Fitting a nanobody to a fungal EthD domain

A protein surface that mixes oily side chains with charges and exposed backbone poses a chemical problem: a binder gains by covering the oily parts, but pays for every polar group it takes out of water without offering a partner. Our target, an EthD domain-containing protein from Asterophora parasitica, presents such a surface across helices, strands and loops. Every structure and binding effect here is a model's prediction, and none is an experimental finding.

The target sequence is: MSTEGRTDRVRLLYFLKRNPKISKEEFAHHWINIATPIYTSLDIVKRNNITAQLTVSNDNVVGAHASGFPSSDWDGVATIEGPSFEKIFESLLSDEYKSLVGIEMPKFLDPSKSQILPLNVIAVAE

The starting nanobody is: QVQLVETGGGLVQAGGSLRLSCATSGFTSSNFLGGWYRQAPGKERELVASILGNFVPSYADSVKGRFTISRDNAKNTISLEMNSLKPDDTAVYYCNIVDVFNFADDNWGQGTQVTVSS

Folding the sequences together gives this model.
């Protein structure tokens, strides 16, 4: 185990597949402009020092698609980072999250095809 | 709809152990997040242990090293093994399980009482 990397942060990656009933544009709008802003505004998220980063699939970029470059199987990737899995899971299990964010999730993503991956963070440039 | 049944509570002396169990019938998602909560009289319900899938447990500071959460896929149960119990652990204990991509409903069972005498 390297002592040079940061071990005080963890990440939870969300690999998202779009709800098949909506367009890619509707998926991105709901995810980026509705669900994520609600999440980052929650008191428990702020209190627990949780941050979020969103990565949208680049297969919507004309150059990549038109050139026949391999496209991602995922419609988006969210990275949730916090000081511990305990703090992240506390937010996801909170009444605040469930009632405000949790109910929005199936509206834009496909729960049966989306995946979640817990990771430790190792910072290599401090 | 997931149905949740908590069992295993009781009266135990300080320093003792209990094992709580939560039957989670009707849940099939591999993207689940399960948790054990407790609520003492006059306090808000608090999360004490959680587990993502079958492999990432997490604990509140007040129970670290004493409590162990686990999932048994064959029995569809989430268990909480509680060791070195203290009077401050006295509470009604509840379980909950959700799909991290689908929080359509939030249901609580009746809970199971844990009483730790000094």
């Amino acid at each position: 185990m390297s002592t040079e990397g940061r071990t005080d942060r963890v990440r939870l990656l969300y690999f998202l597949k779009r709800n098949p009933k909506i367009s890619k544009e509707e998926f991105a709008h709901h995810w980026i402009n509705i669900a994520t802003p609600i999440y980052t505004s929650l008191d428990i998220v702020k209190r627990n020092n949780i941050t979020a980063q969103l990565t949208v699939s680049n297969d919507n970029v004309v150059g990549a698609h038109a050139s026949g470059f391999p496209s991602s199987d995922w419609d988006g990737v969210a990275t949730i980072e916090g000081p511990s899995f305990e703090k992240i899971f506390e937010s996801l299990l909170s009444d605040e999250y469930k009632s405000l964010v949790g109910i929005e999730m199936p509206k834009f993503l496909d729960p049966s095809k989306s995946q979640i991956l817990p990771l430790n963070v190792i910072a290599v440039a401090e | 709809q997931v149905q949740l049944v908590e069992t295993g509570g009781g009266l135990v002396q300080a320093g003792g152990s209990l094992r709580l169990s939560c039957a989670t019938s009707g849940f099939t998602s591999s993207n689940f997040l399960g948790g054990w909560y407790r609520q003492a009289p006059g306090k808000e319900r608090e999360l004490v242990a959680s587990i993502l899938g079958n492999f990432v447990p997490s604990y509140a500071d007040s129970v670290k090293g004493r409590f162990t959460i686990s999932r048994d896929n064959a029995k569809n149960t989430i268990s909480l093994e509680m060791n070195s119990l203290k009077p401050d652990d006295t509470a009604v204990y509840y379980c909950n399980i959700v799909d991290v991509f689908n929080f359509a409903d939030d249901n609580w069972g009746q809970g199971t009482q844990v009483t730790v005498s000094s």

Residues are numbered sequentially along each chain, with no antibody numbering scheme. Each variant is built on the current lead, the best design so far, and compared with it.

If the starting binder is given isoleucine in place of Phe101, in CDR3, it is predicted to bind less strongly. Phenylalanine lies against target Tyr14, Leu16, Leu109, Pro111, Ser114, Gln115 and Ile116. Isoleucine loses the first three, which suggests that its shorter, beta-branched side chain cannot reach as far. The starting design remains the current lead.

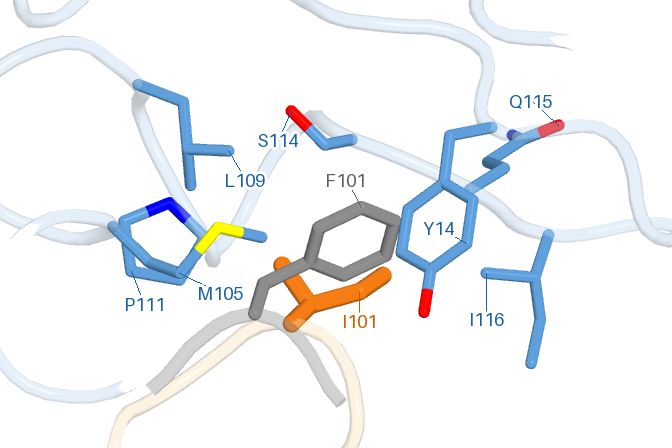
Isoleucine in place of binder Phe101 near target Tyr14, Leu109 and Ile116, with the old side chain gray, the new one orange and target residues blue. In every panel, a dashed line is a polar contact in that particular model; only those that persist from model to model count as bonds in the text.

With arginine in place of Ser30 in CDR1 and leucine in place of Phe101, predicted binding improves. Serine has no steady contact, whereas arginine hydrogen bonds to the backbone of target Ser114. Leucine gives up target Leu16 and Leu109 but, unlike isoleucine, keeps Tyr14. Elsewhere, the backbone of binder Ile97 gains a hydrogen bond to target Lys98, and binder Phe103 meets target Pro106. We cannot divide the credit, and both mutations enter the current lead.

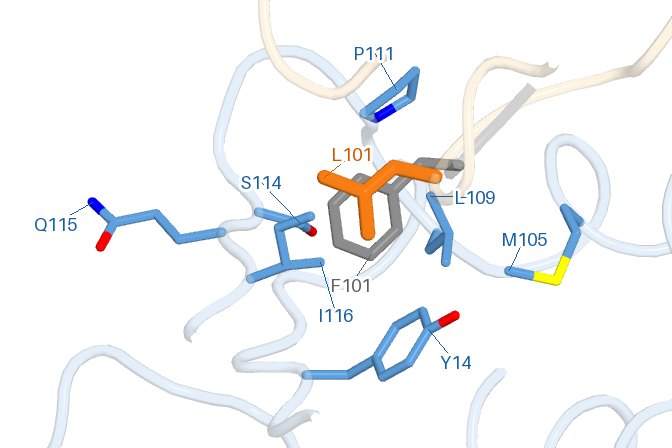
Leucine in place of binder Phe101, with target Tyr14, Pro111 and Ile116.

Introducing tyrosine in place of Val98, in CDR3, lowers the computed affinity. Valine rests on target Leu93 and Lys98; tyrosine keeps both, and adds packing and a backbone hydrogen bond at target Leu92. However, the binder's recently gained Ile97 and Phe103 contacts disappear, so the ring may displace its own loop. We keep valine.

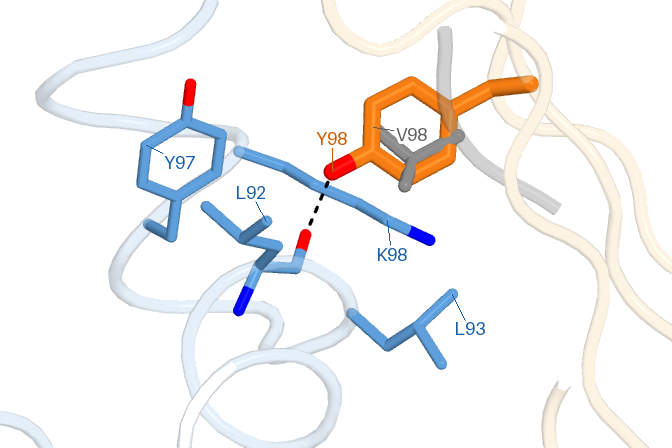
Tyrosine in place of binder Val98, with target Leu92, Leu93 and Lys98.

If the binder carries serine in place of Leu33 in CDR1 and arginine in place of Tyr59 in CDR2, it is expected to bind far less strongly. Leucine covers target Phe89, Leu92 and Leu93, while serine only grazes Leu93, which binder Leu47 also releases. Tyrosine merely brushes target Glu86, and arginine finds no lasting partner. Uncovering the hydrophobic helix face is the likelier cost, though the pair is not separated. Neither is kept.

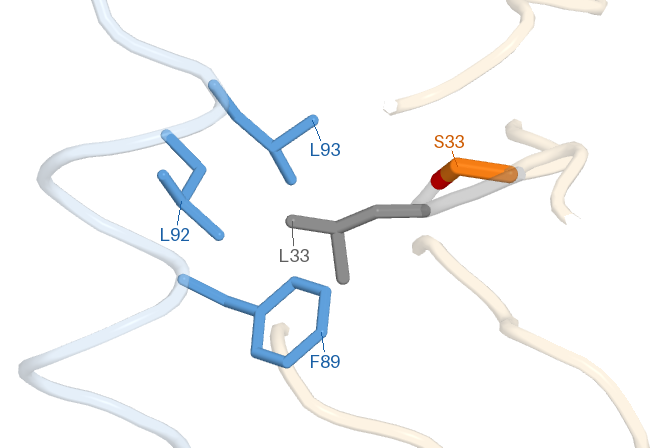
Serine in place of binder Leu33, with target Phe89, Leu92 and Leu93.

With leucine in place of Ala104, in CDR3, modelled binding improves. Alanine touches target Lys98, yet leucine has no steady target contact, and binder Asn31 loses its contact with target Ile116. The contacts do not explain this gain. Leu104 joins Arg30 and Leu101 in the current lead.

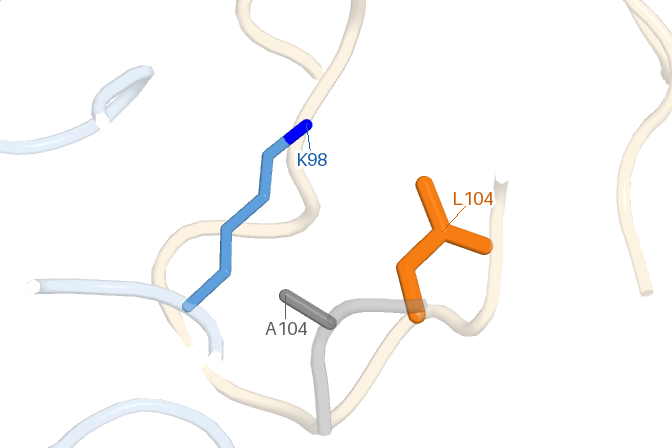
Leucine in place of binder Ala104, with target Lys98.

Introducing arginine in place of Val98 sharply reduces predicted affinity. In the current lead, valine nestles among target Leu92, Leu93, Tyr97 and Lys98. Arginine hydrogen bonds to the Leu92 backbone but packs only against Leu93, and binder Asn96 and Ile97 both lose their hydrogen bonds to target Lys98. A long, positive side chain probably suits this greasy spot beside a lysine poorly, and it is dropped.

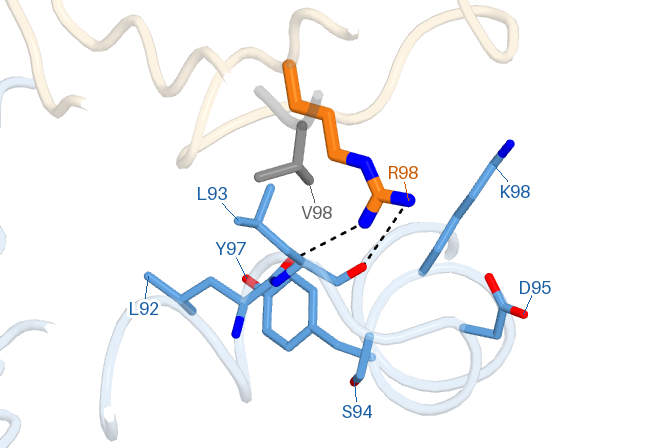
Arginine in place of binder Val98, with target Leu92, Leu93, Tyr97 and Lys98.

If we put threonine in place of Val56 in CDR2 and arginine in place of Val98, the binder is predicted to hold much less tightly. Threonine loses valine's contacts with target Phe85, Phe89 and Pro118. Arginine bonds to the backbone of target Leu92, Leu93 and Ser94, but the same two hydrogen bonds to target Lys98 vanish. Arginine alone already causes a large loss, so this variant says little about threonine. The current lead stands.

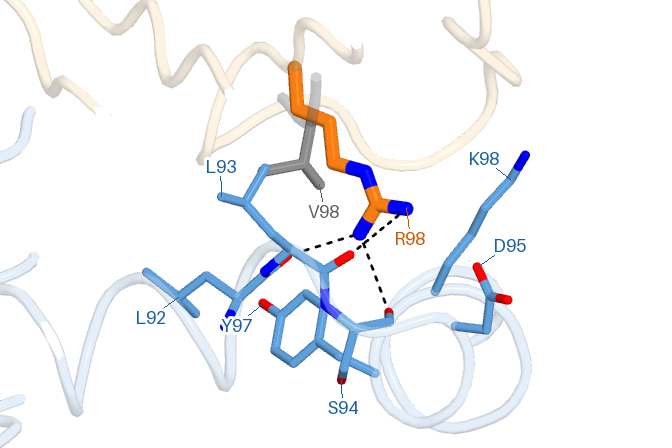
Arginine in place of binder Val98, with target Leu92, Leu93, Ser94 and Lys98.

With serine in place of Gly35, in CDR1, computed binding weakens. Both residues only skim target Leu93. Binder Lys64 gains a salt bridge to target Glu86, but binder Leu33, Ser50 and Asn96 lose contacts with target Leu92, Phe89 and Lys98, respectively. Even a small side chain here may nudge its neighbours out of position, so glycine stays.

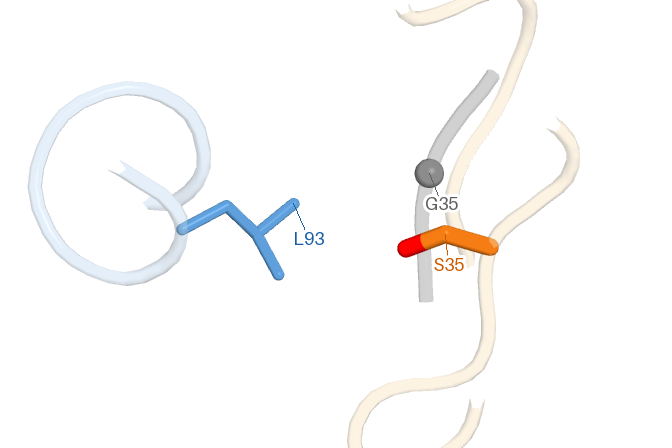
Serine in place of binder Gly35, with target Leu93.

Introducing threonine in place of Val56 by itself leaves predicted affinity about the same. Threonine has nearly valine's shape and keeps target Phe85 and Phe89, losing only Pro118. This position seems to tolerate a hydroxyl, which points to arginine as the main burden in the earlier pair. With nothing gained, we retain valine.

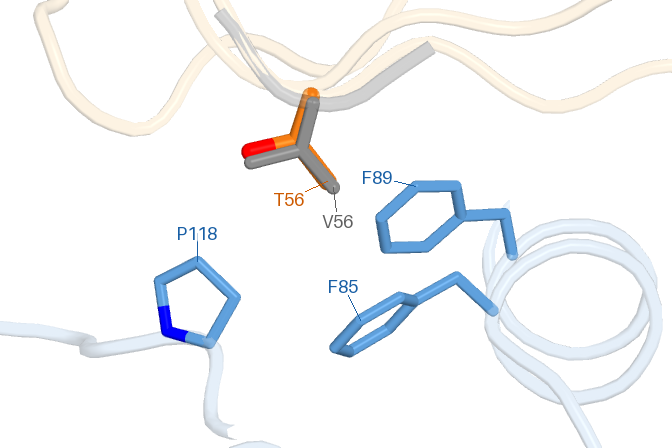
Threonine in place of binder Val56, with target Phe85, Phe89 and Pro118.

If the binder has serine in place of Leu33 and glutamine in place of Asp106 in CDR3, it is expected to bind far more weakly. The mutations remove leucine's cover over target Phe89, Leu92 and Leu93 and the charge that forms a salt bridge with target Lys98. No reliable bound arrangement emerges, so we cannot describe new contacts or apportion the loss. Both are discarded.

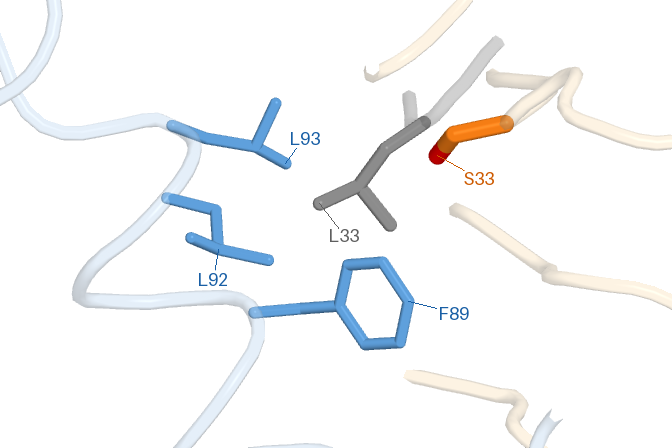
Serine in place of binder Leu33, in an uncertain pose, with target Phe89, Leu92 and Leu93.

With valine in place of Gly34 in CDR1 and threonine in place of Leu101, predicted binding weakens greatly. Position 34 hardly touches target Leu93 either way. Leucine spans target Tyr14, Pro111, Ser114, Gln115 and Ile116, whereas threonine keeps only Ser114. Lost hydrophobic packing is a plausible cause, though valine could also disturb the binder's fold. Neither goes forward.

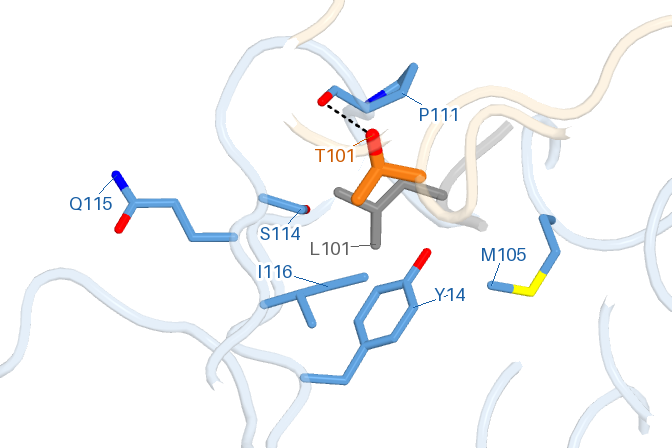
Threonine in place of binder Leu101, with target Tyr14, Ser114 and Ile116.

Introducing tyrosine in place of Asn102, in CDR3, decreases modelled affinity. Tyrosine keeps asparagine's contact with target Pro111 and adds Pro106, while binder Leu52 slips off target Pro118. Aromatic rings often pair well with proline, so the local contacts do not account for the loss. Asparagine stays.

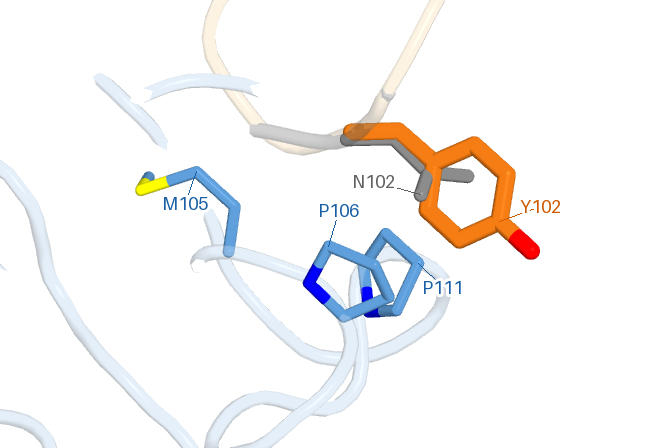
Tyrosine in place of binder Asn102, with target Pro106 and Pro111.

If we place methionine at Leu52 in CDR2 and glycine at Val100 in CDR3, the binder is predicted to bind much less strongly. Methionine keeps leucine's contacts with target Phe89, Ile116 and Pro118 and adds Leu12. Glycine gives up valine's firm contact with target Ile116, and binder Ile97 loses its bond to target Lys98. A cavity and a looser CDR3 could be responsible, but neither mutation is tested alone. The current lead is unchanged.

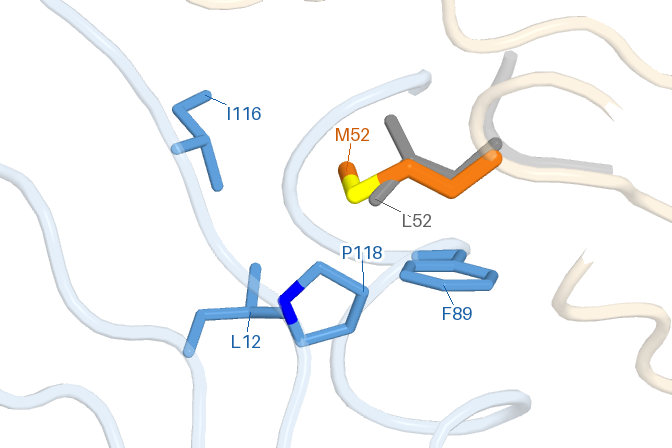
Methionine in place of binder Leu52, with target Leu12, Phe89, Ile116 and Pro118.

With tryptophan in place of Leu52 and glutamate in place of Asn96 in CDR3, expected binding weakens. Tryptophan touches the same three target residues as leucine, and glutamate turns a hydrogen bond with target Lys98 into a salt bridge. However, binder Ile97, Leu101 and Phe103 lose contacts with target Lys98, Gln115 and Pro106, respectively. Either the bulk or the charge may shift CDR3, and we keep neither.

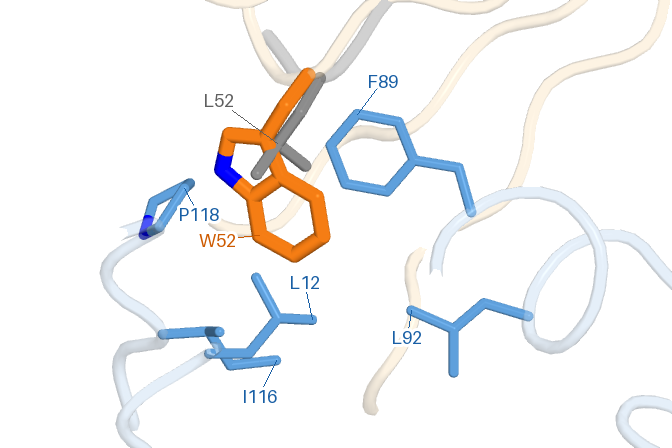
Tryptophan in place of binder Leu52, with target Phe89, Ile116 and Pro118.

Introducing glycine in place of Ser58 in CDR2 and threonine in place of Leu101 greatly lowers predicted affinity. Serine lies against target Phe85, Glu86 and Phe89 and bonds to the Glu86 backbone; glycine scarcely reaches Glu86. Threonine retains target Tyr14, Pro111 and Ser114 and bonds to the Pro111 backbone, but loses Gln115 and Ile116. Two patches thin out together, so either may matter. Both mutations are set aside.

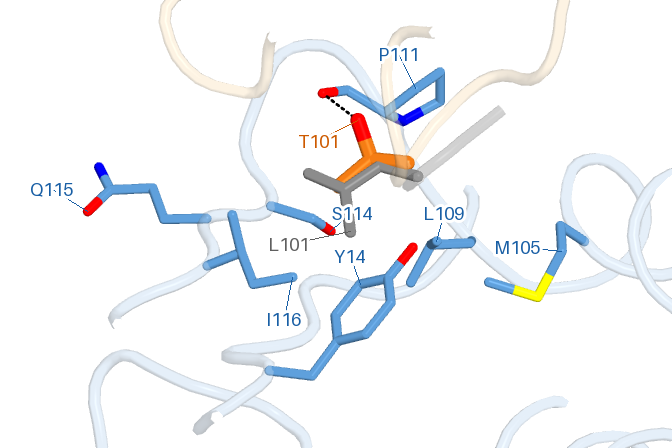
Threonine in place of binder Leu101, with target Tyr14, Pro111, Gln115 and Ile116.

The best design overall carries Arg30, Leu101 and Leu104. It is predicted to bind better than the start, with a confidently modelled interface, although the Arg30 hydrogen bond is not among its steady contacts.

Its sequence is: QVQLVETGGGLVQAGGSLRLSCATSGFTSRNFLGGWYRQAPGKERELVASILGNFVPSYADSVKGRFTISRDNAKNTISLEMNSLKPDDTAVYYCNIVDVLNFLDDNWGQGTQVTVSS

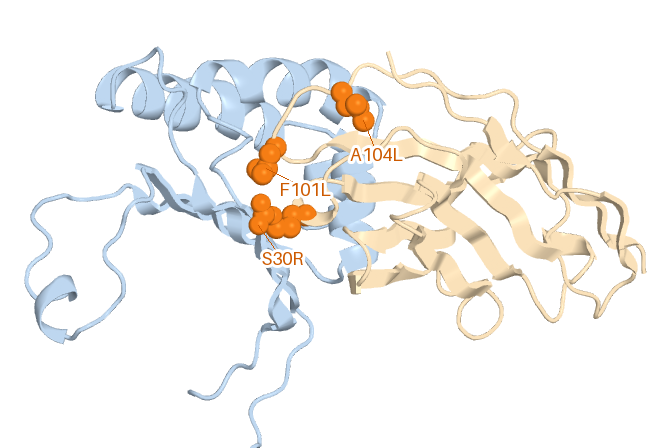
The final complex, with the target pale blue, the binder pale orange and side chains that differ from the start as orange spheres.

The predictions favor close hydrophobic cover of target Phe85, Phe89, Leu92 and Leu93, supplied by binder Leu33, Leu47, Leu52, Val56 and a compact Val98, with threonine tolerated at 56. Around target Tyr14, Pro111 and Ile116, they favor valine at binder position 100 and a nonpolar side chain with leucine's reach at 101. Leucine is also preferred to alanine at 104, for reasons the contacts leave open.

Among polar contacts, the favored design pairs target Lys98 with binder Asn96, Asp106 and the Ile97 backbone, and the target Glu86 backbone with binder Ser58. The predictions argue against tyrosine or arginine at binder position 98, isoleucine at 101, serine at 35 and tyrosine at 102. They also disfavor shrinking positions 33, 58 and 100 or putting threonine at 101, though that evidence comes only from paired mutations. On this target, a new hydrogen bond or salt bridge seldom appears to repay lost packing or a disturbed hold on target Lys98.